# Shaping a minibinder for a Rhodospirillales HPt domain

The target was an HPt domain-containing protein from Rhodospirillales. HPt domains typically relay phosphoryl groups in bacterial signalling.

Target sequence: MAEDDDLLPDLDPEALARAEAALQSLSAGYLGWAEADVASLRAGLAEMGAHPGRRADILPRLFRVAHDMKGQAATFDYPLVSDIGNRLCRFIEAHPQPDIAAEARITLLVEAIAEVLDKRLSGDGGAPGRALLDRLG

Starting binder, 69 residues: DDDAEDILEQLRRMALHFLAYLDKNPDADDDEKERQWDRYKRQFRRRFPDAYPQYQRVLDFLFELLRER

Computed backbone of the complex, before any changes:
């Protein structure tokens, strides 16, 4: 309920420091999770390419990973990952039985997320981020 | 995204409230701490229902960081 939660506790400088340290630790953990999520996406794509008959099991897994990345990344200052993750989610939803071209598009979107993380393109990503989004069309 | 700043602020509020709870309840056992954190998680769900399923890993990790005091 919003009433009691709108009131912050009395601000002890020590409590503020502990809360900020926990949030910093959370943010540091995000990059590790995001890198593991990219690895999962890549593994799923490789598996789907090698075993087309397993697409029905693999594609929902890819969607779930992309959906989590979409929802989390902007909070940790990677709105480009959220943007590209959203594009990936929408594309998977539109292509529940992807052909070769659709799988190539999924790969392009996954590798774009990887590029954002590898190059640490936080915030709006600047000129490199704009160039990346332009390449995705 | 606009929700990103609101979610981060909600995470901060949850951390501050839980730390205040721990200071006021030094004898709370693990079950009581978990129940209190679950109340904060329900508040997160009420405010951000679409994000809540996506944030389980984040909320669980924050709980672990904070219960160490």
């Amino acid at each position: 309920m919003a009433e009691d939660d709108d009131l912050l506790p009395d601000l002890d400088p020590e409590a503020l420091a502990r809360a900020e340290a926990a949030l910093q630790s959370l943010s540091a953990g995000y990059l590790g999770w995001a890198e593991a999520d990219v690895a999962s996406l890549r593994a799923g794509l490789a598996e789907m390419g090698a075993h087309p008959g397993r697409r029905a099991d693999i594609l929902p897994r890819l969607f779930r990973v992309a959906h989590d990345m979409k929802g989390q990344a902007a909070t940790f200052d990677y709105p480009l990952v959220s943007d590209i993750g959203n594009r990936l989610c929408r594309f998977i939803e539109a292509h529940p039985q992807p052909d070769i071209a659709a799988e190539a598009r999924i790969t392009l979107l996954v590798e774009a997320i990887a590029e954002v993380l590898d190059k640490r393109l936080s915030g709006d990503g600047g000129a490199p981020g704009r160039a990346l989004l332009d390449r995705l069309g | 995204d606009d929700d990103a700043e609101d979610i981060l602020e909600q995470l901060r509020r949850m951390a501050l409230h839980f730390l205040a709870y721990l200071d006021k309840n030094p004898d709370a056992d693990d079950d009581e701490k978990e129940r209190q954190w679950d109340r904060y998680k329900r508040q997160f769900r009420r405010r951000f229902p679409d994000a809540y399923p996506q944030y389980q890993r984040v909320l669980d990790f924050l709980f672990e960081l904070l219960r160490e005091r």

The site spanned the target's acidic N-terminal loop and helical surfaces running from Ala15 to Asp37 and from Arg64 to Phe76. The binder met it with helices 1 and 3. All structures and outcomes here were computed, and none was confirmed by experiment.

## Arg13Val

Binder Arg13, in helix 1, lay against target Leu8. Set against the starting design, the Arg13Val mutant was predicted to be a roughly equivalent binder and was not kept. Valine preserved the contact, which apparently needed no charge.

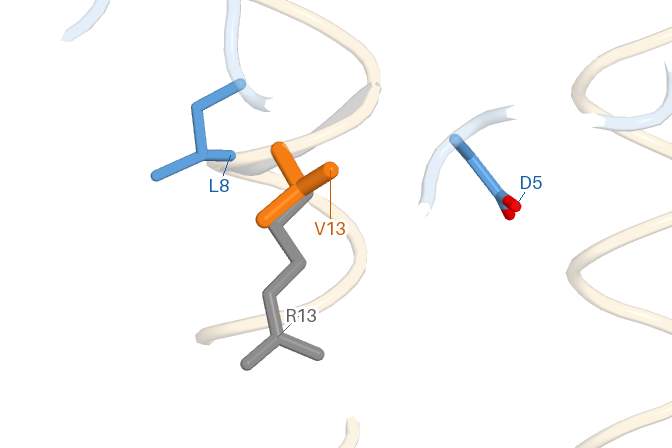
Arg13Val near target Asp5 and Leu8, with the old side chain gray, the new one orange and target residues blue, as in all close-ups. These views use one predicted model apiece and draw its polar contacts as dashes; the text follows the consensus of the predictions, so the two can differ.

## Ile7Met, Val58Ala and Leu65Lys

In helix 3, binder Val58 nestled among target Leu26, Trp33, Gln72 and Phe76, while Leu65 covered target Ala22, Ser25 and Leu26. Ile7, in helix 1, grazed target Thr75. The computed effect of the three swaps was unfavorable for binding. Met7 still grazed Thr75, but Ala58 retained only Trp33 and Phe76, and Lys65 merely brushed Ala22 and Ser25. Reduced nonpolar packing around Leu26 was a likely cause.

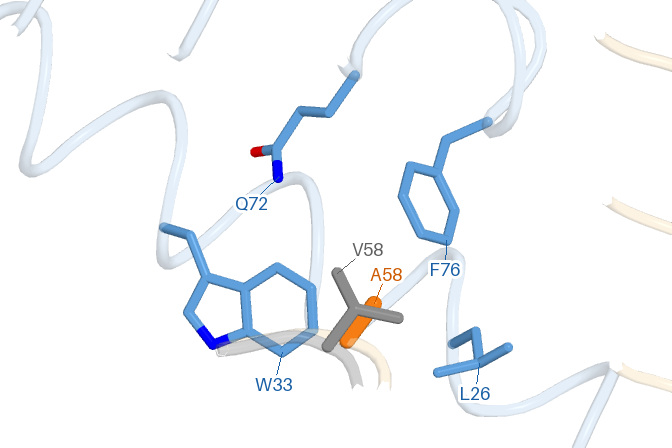
Val58Ala with target Leu26, Trp33, Gln72 and Phe76.

## Gln43Met

Binder Gln43, in helix 2, lightly touched target Met1 and Asp5. With methionine there, predicted binding stayed put, and the swap was dropped. Met43 made no lasting contact, suggesting a peripheral position.

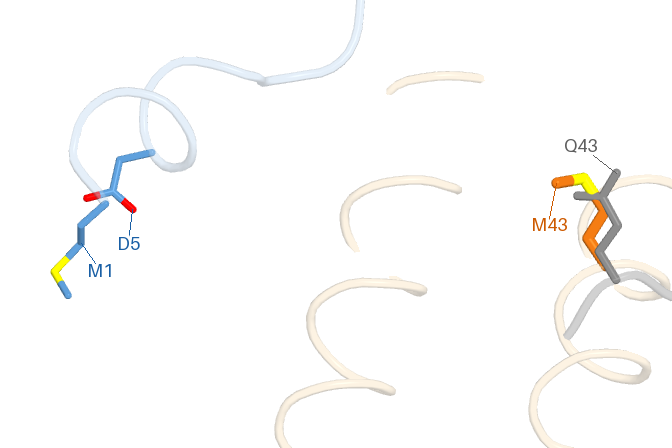
Gln43Met near target Met1 and Asp5.

## Ala4Leu, Arg46Tyr and Leu65Ser

Binder Ala4, in helix 1, rested on target Ala74. Arg46, in helix 2, had no regular partner, and Leu65 covered the target's Ala22–Leu26 patch. For this mutant, the model expected binding to fall sharply. Leu4 still met Ala74 and Tyr46 stayed clear, but Ser65 scarcely reached the patch, and binder Val58 lost target Leu26. Serine was probably too small and polar to replace leucine, though it was not tested alone.

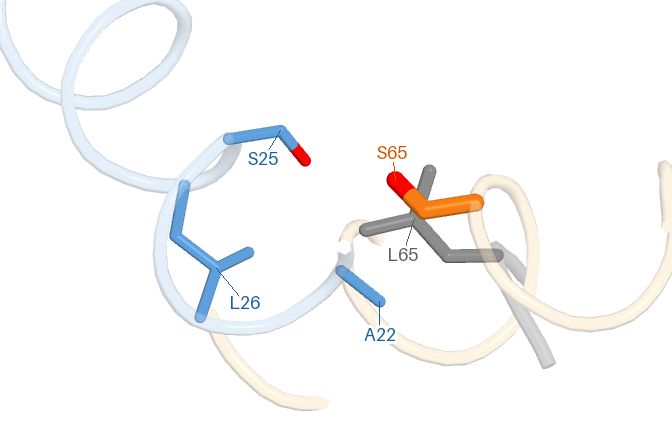
Leu65Ser with target Ala22, Ser25 and Leu26.

## Leu11Tyr, Arg57His and Leu65Asp

Binder Leu11, in helix 1, skimmed target Leu23, Leu26 and Thr75. Arg57, in helix 3, lay on target Trp33, formed a salt bridge with Asp37 and hydrogen-bonded to Gln72. Leu65 occupied its mostly nonpolar patch. The mutant was predicted to be a far weaker binder. The model could not place it reliably, leaving no contacts to interpret. Losing arginine's reach and putting a charge beside target Leu26 were both plausible penalties.

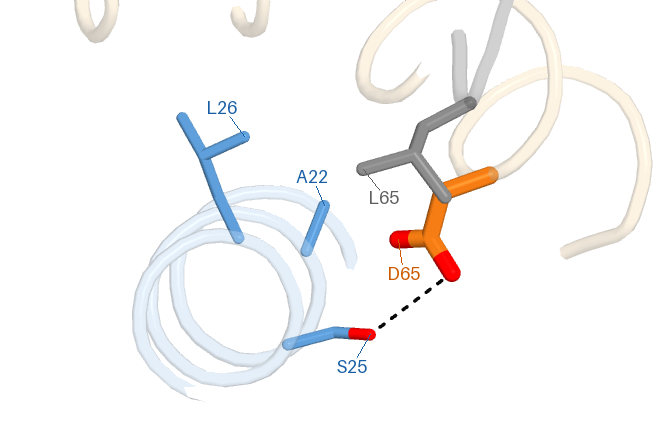
Leu65Asp with target Ala22, Ser25 and Leu26.

## Leu11Tyr, His17Phe and Val58Gln

Binder Leu11 lay at the fringe of the contact, and Val58 beside target Trp33 and Phe76. His17, in helix 1, hydrogen-bonded to the backbone of target Leu7 and touched Leu8 and Pro9. The modelled effect was strongly unfavorable for binding. The binder docked differently: Tyr11 met target Gly71, Gln72 and Thr75, Phe17 met Leu8, Pro9 and Leu11, and Gln58 hydrogen-bonded to His67. Polar glutamine may have suited valine's aromatic surroundings poorly.

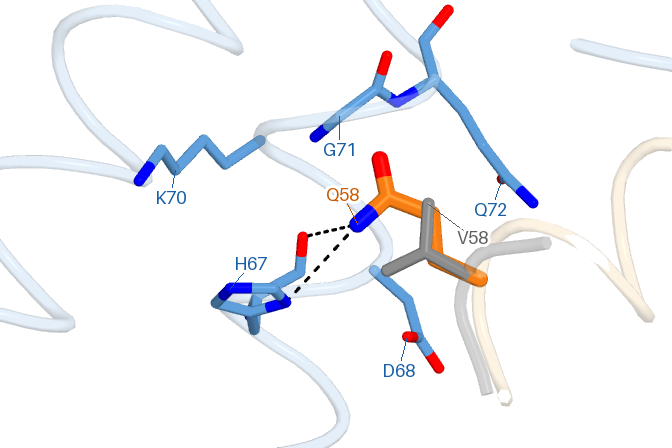
Val58Gln with target His67, Asp68, Lys70, Gly71 and Gln72, the old binder overlaid on the new pose.

## Tyr55His

Binder Tyr55, in helix 3, pressed against target Gly71, Gln72 and Thr75, hydrogen-bonding to the Gly71 backbone and to Thr75. With histidine there, predicted binding went up, and this mutant became the best design so far. His55 kept only the Thr75 hydrogen bond, and binder Leu8 lost touch with Thr75. The smaller ring may have fitted more easily against the target helix, but the contacts did not explain the gain.

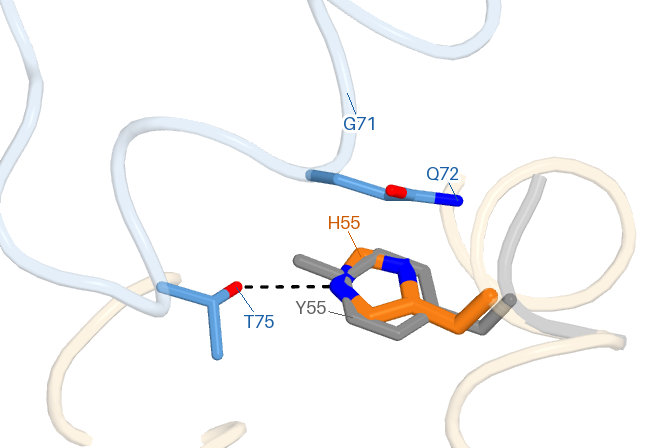
Tyr55His with target Gly71, Gln72 and Thr75.

## Asp31Glu, Pro53Ser and Phe61Ala

Binder Asp31, in helix 2, had no regular partner. In helix 3, Pro53 grazed target Asp68, and Phe61 leaned on target Leu26 and Trp33. The model expected binding to rise, and all three swaps joined His55 in the best design so far.

Glu31 stayed clear, Ser53 brushed target Arg64, His67 and Asp68, and Ala61 retained only Trp33. Binder His55 now packed against target Gly71 and Gln72, and binder Leu8 regained Thr75, although some contacts elsewhere lapsed. Removing a bulky ring or a rigid proline may have let helix 3 settle, but no single swap could be credited.

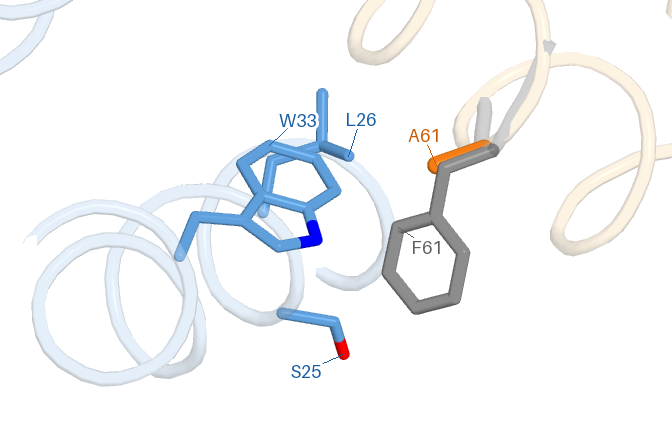
Phe61Ala with target Ser25, Leu26 and Trp33.

## Ala15Leu, Gln43Glu and Val58Ile

Binder Ala15, in helix 1, faced target Ala19. Gln43 grazed target Asp5, and Val58 sat against Trp33, Gln72 and Phe76. Compared with the best design so far, this mutant was predicted to bind far more weakly. Leu15 reached target Ala22 and Leu23, Ile58 added Leu26, and Glu43 touched nothing steadily. Meanwhile, binder Leu65 lost Ser25 and Leu26, and binder Arg12 lost Leu23. The extra bulk may have propped the helices apart, despite new polar contacts elsewhere.

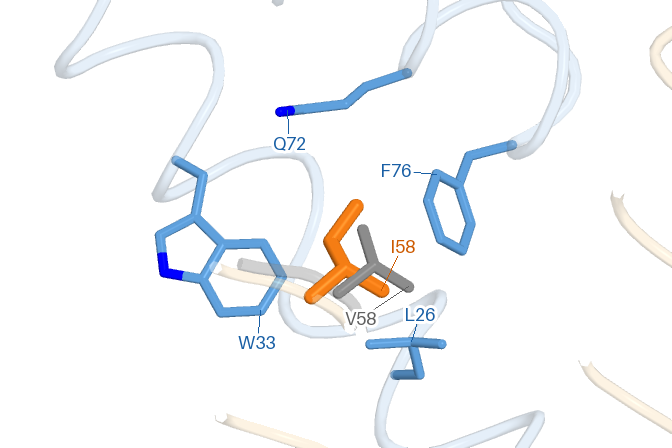
Val58Ile with target Leu26, Trp33, Gln72 and Phe76.

## Arg13Lys, Leu19Ile and Asp23Gly

Binder Arg13 now hydrogen-bonded to the backbone of target Asp5 and formed a salt bridge with Asp6. Further along helix 1, Leu19 covered target Ala15, Arg18 and Ala19, while Asp23 had no regular partner. The computed effect was about neutral for binding, and the swaps were set aside. Ile19 kept leucine's partners, Gly23 stayed clear, and Lys13 traded the polar bonds for contact with target Leu8. Those bonds to the loop therefore seemed dispensable.

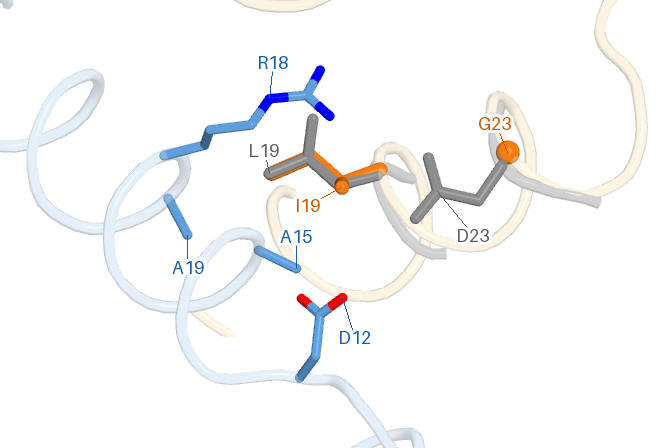
Leu19Ile and Asp23Gly near target Asp12, Ala15, Arg18 and Ala19.

## His17Glu, Asp29Thr and Asp50Glu

Binder His17 now only skimmed the target's Asp4–Leu7 stretch. Neither Asp29, in a loop, nor Asp50, in helix 3, held a contact. Predicted binding stayed about level, so nothing was adopted. Glu17 grazed target Leu7, Thr29 remained free, and Glu50 hydrogen-bonded to target His67. Such a bond at the rim, in competition with water, may have been worth little.

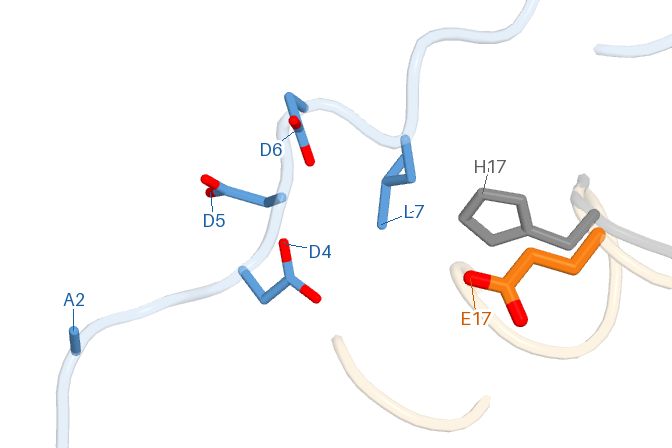
His17Glu near target Ala2, Asp4, Asp5, Asp6 and Leu7.

## Glu68Asp

Binder Glu68, in the terminal loop, hydrogen-bonded through its backbone to target Arg18. For Glu68Asp, the model expected binding to hold, and glutamate was retained. Asp68 had no lasting contact, implying that the bond contributed little.

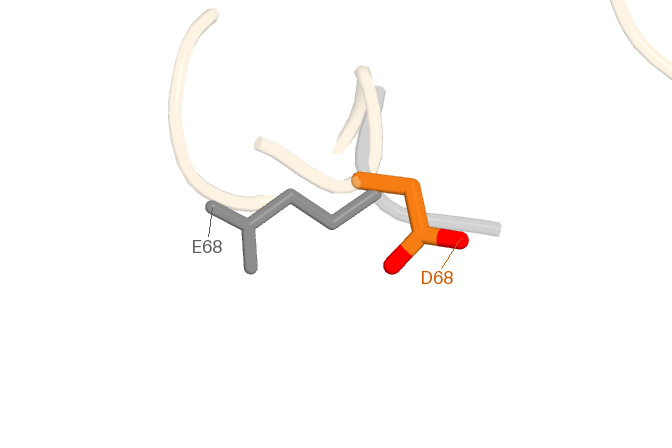
Glu68Asp, with no target residue near enough to draw.

## Arg57Ser, Val58Pro and Glu68Tyr

Binder Arg57 linked target Trp33, Asp37 and Gln72, Val58 sat against Trp33, Gln72 and Phe76, and Glu68 reached Arg18. This mutant was predicted to be a much weaker binder. In its altered pose, Ser57 brushed target His67 and Asp68, Pro58 lay on His67, and Tyr68 was free. Serine could not replace the salt bridge and proline tends to distort helices, so either might have unseated helix 3.

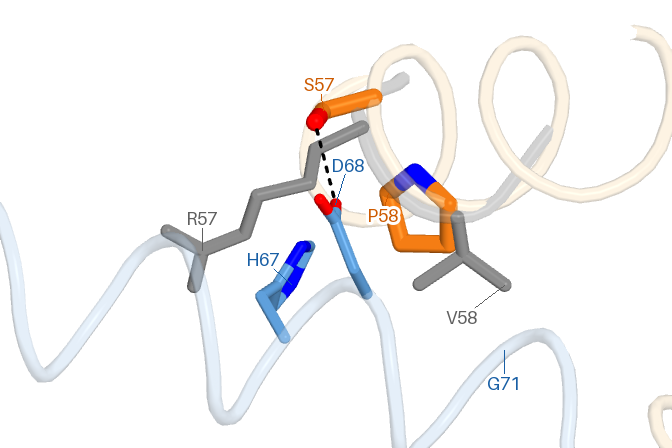
Val58Pro and Arg57Ser with target His67, Asp68 and Gly71, the old binder overlaid on the new pose.

## Glu5Asp

Binder Glu5, in helix 1, had no regular partner. The modelled effect of shortening it to aspartate was essentially neutral, and the swap was not kept. The new side chain also stayed clear of the target, which probably explained the indifference.

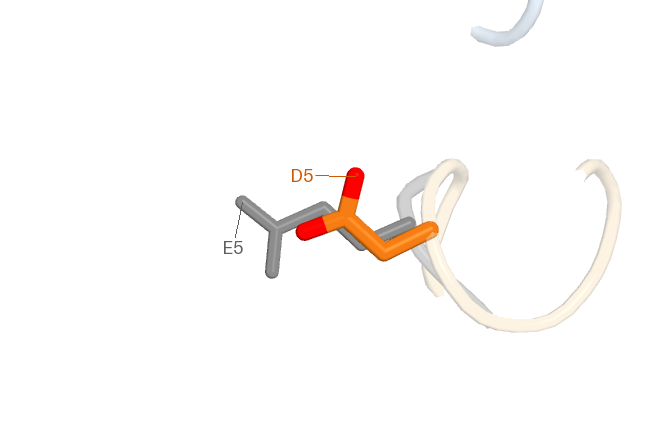
Glu5Asp, with no target residue within drawing range.

## Gln43Glu, Val58Ile and Leu62Asn

Binder Gln43 grazed target Asp5, Val58 sat by Trp33 and Phe76, and Leu62, in helix 3, rested on target Leu26. With these swaps, predicted binding went down. The binder shifted: Ile58 met target Asp68, Gly71 and Gln72, Asn62 hydrogen-bonded to Gln72, and Glu43 brushed Leu7. Lost nonpolar cover over Leu26 or crowding at position 58 could have been responsible.

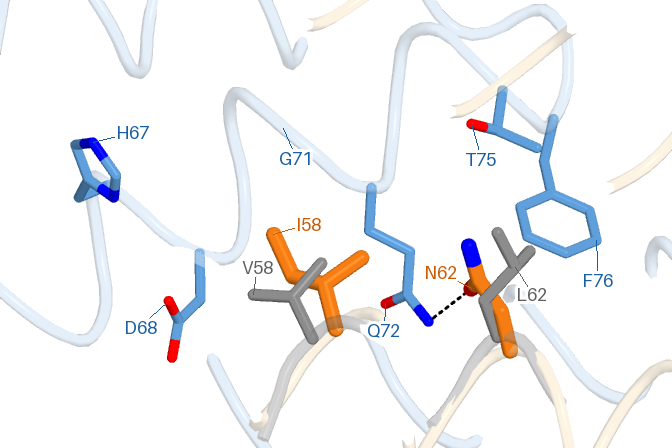
Val58Ile and Leu62Asn with target His67, Asp68, Gly71, Gln72, Thr75 and Phe76, the old binder overlaid on the new pose.

## Ala4Pro

Binder Ala4 now barely reached target Ala74 and Thr75. For Ala4Pro, the model expected binding to remain much the same, and alanine stayed. Pro4 packed against Ala74, and binder His17 gained target Leu8. Proline was probably tolerated because it lay in the helix's first turn.

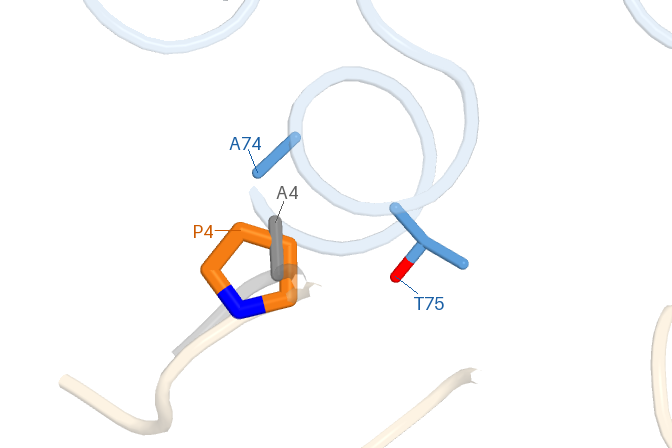
Ala4Pro with target Ala74 and Thr75.

## What the predictions favored

The best design overall carried Asp31Glu, Pro53Ser, Tyr55His and Phe61Ala. It was predicted to bind far better than the starting design, with a confidently modelled interface.

Final sequence: DDDAEDILEQLRRMALHFLAYLDKNPDADDEEKERQWDRYKRQFRRRFPDAYSQHQRVLDALFELLRER

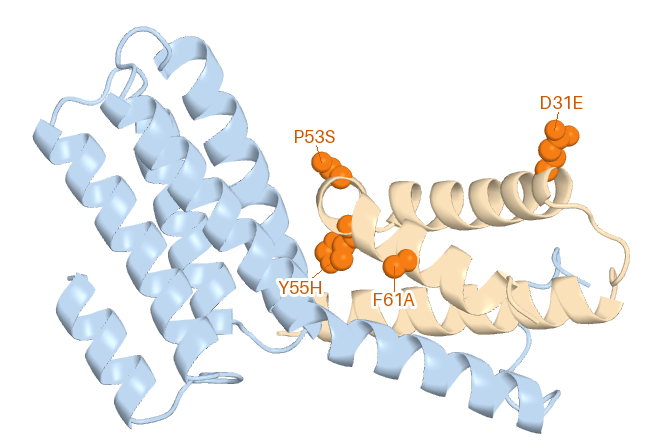
The final complex, with the target pale blue, the binder pale orange and side chains that differ from the start as orange spheres.

The predictions favored an interface carried mainly by binder helix 3. Histidine at 55, hydrogen-bonded to target Thr75, was the only improvement isolated to one swap. Around it, the model preferred a long cationic Arg57 reaching target Asp37, a compact Val58 against Trp33 and Phe76, and leucines at 62 and 65 over Leu26. Alanine at 61 and serine at 53 were favored as part of a set. Binder Gln54, never varied, hydrogen-bonded to target His67 and Gln72.

Helix 1 supplied nonpolar support through Ala15, Leu16 and Leu19 around target Ala19, with isoleucine tolerated at 19. Swaps at the rim, including positions 5, 13 and 68, made little predicted difference.

The predictions argued against polar residues at 62 and 65, replacing Arg57 or Val58, and added bulk at 11 or 15. Each warning came from combined swaps, so individual blame remained uncertain, but new contacts did not make up for disturbing the fit around target Leu26 and Trp33.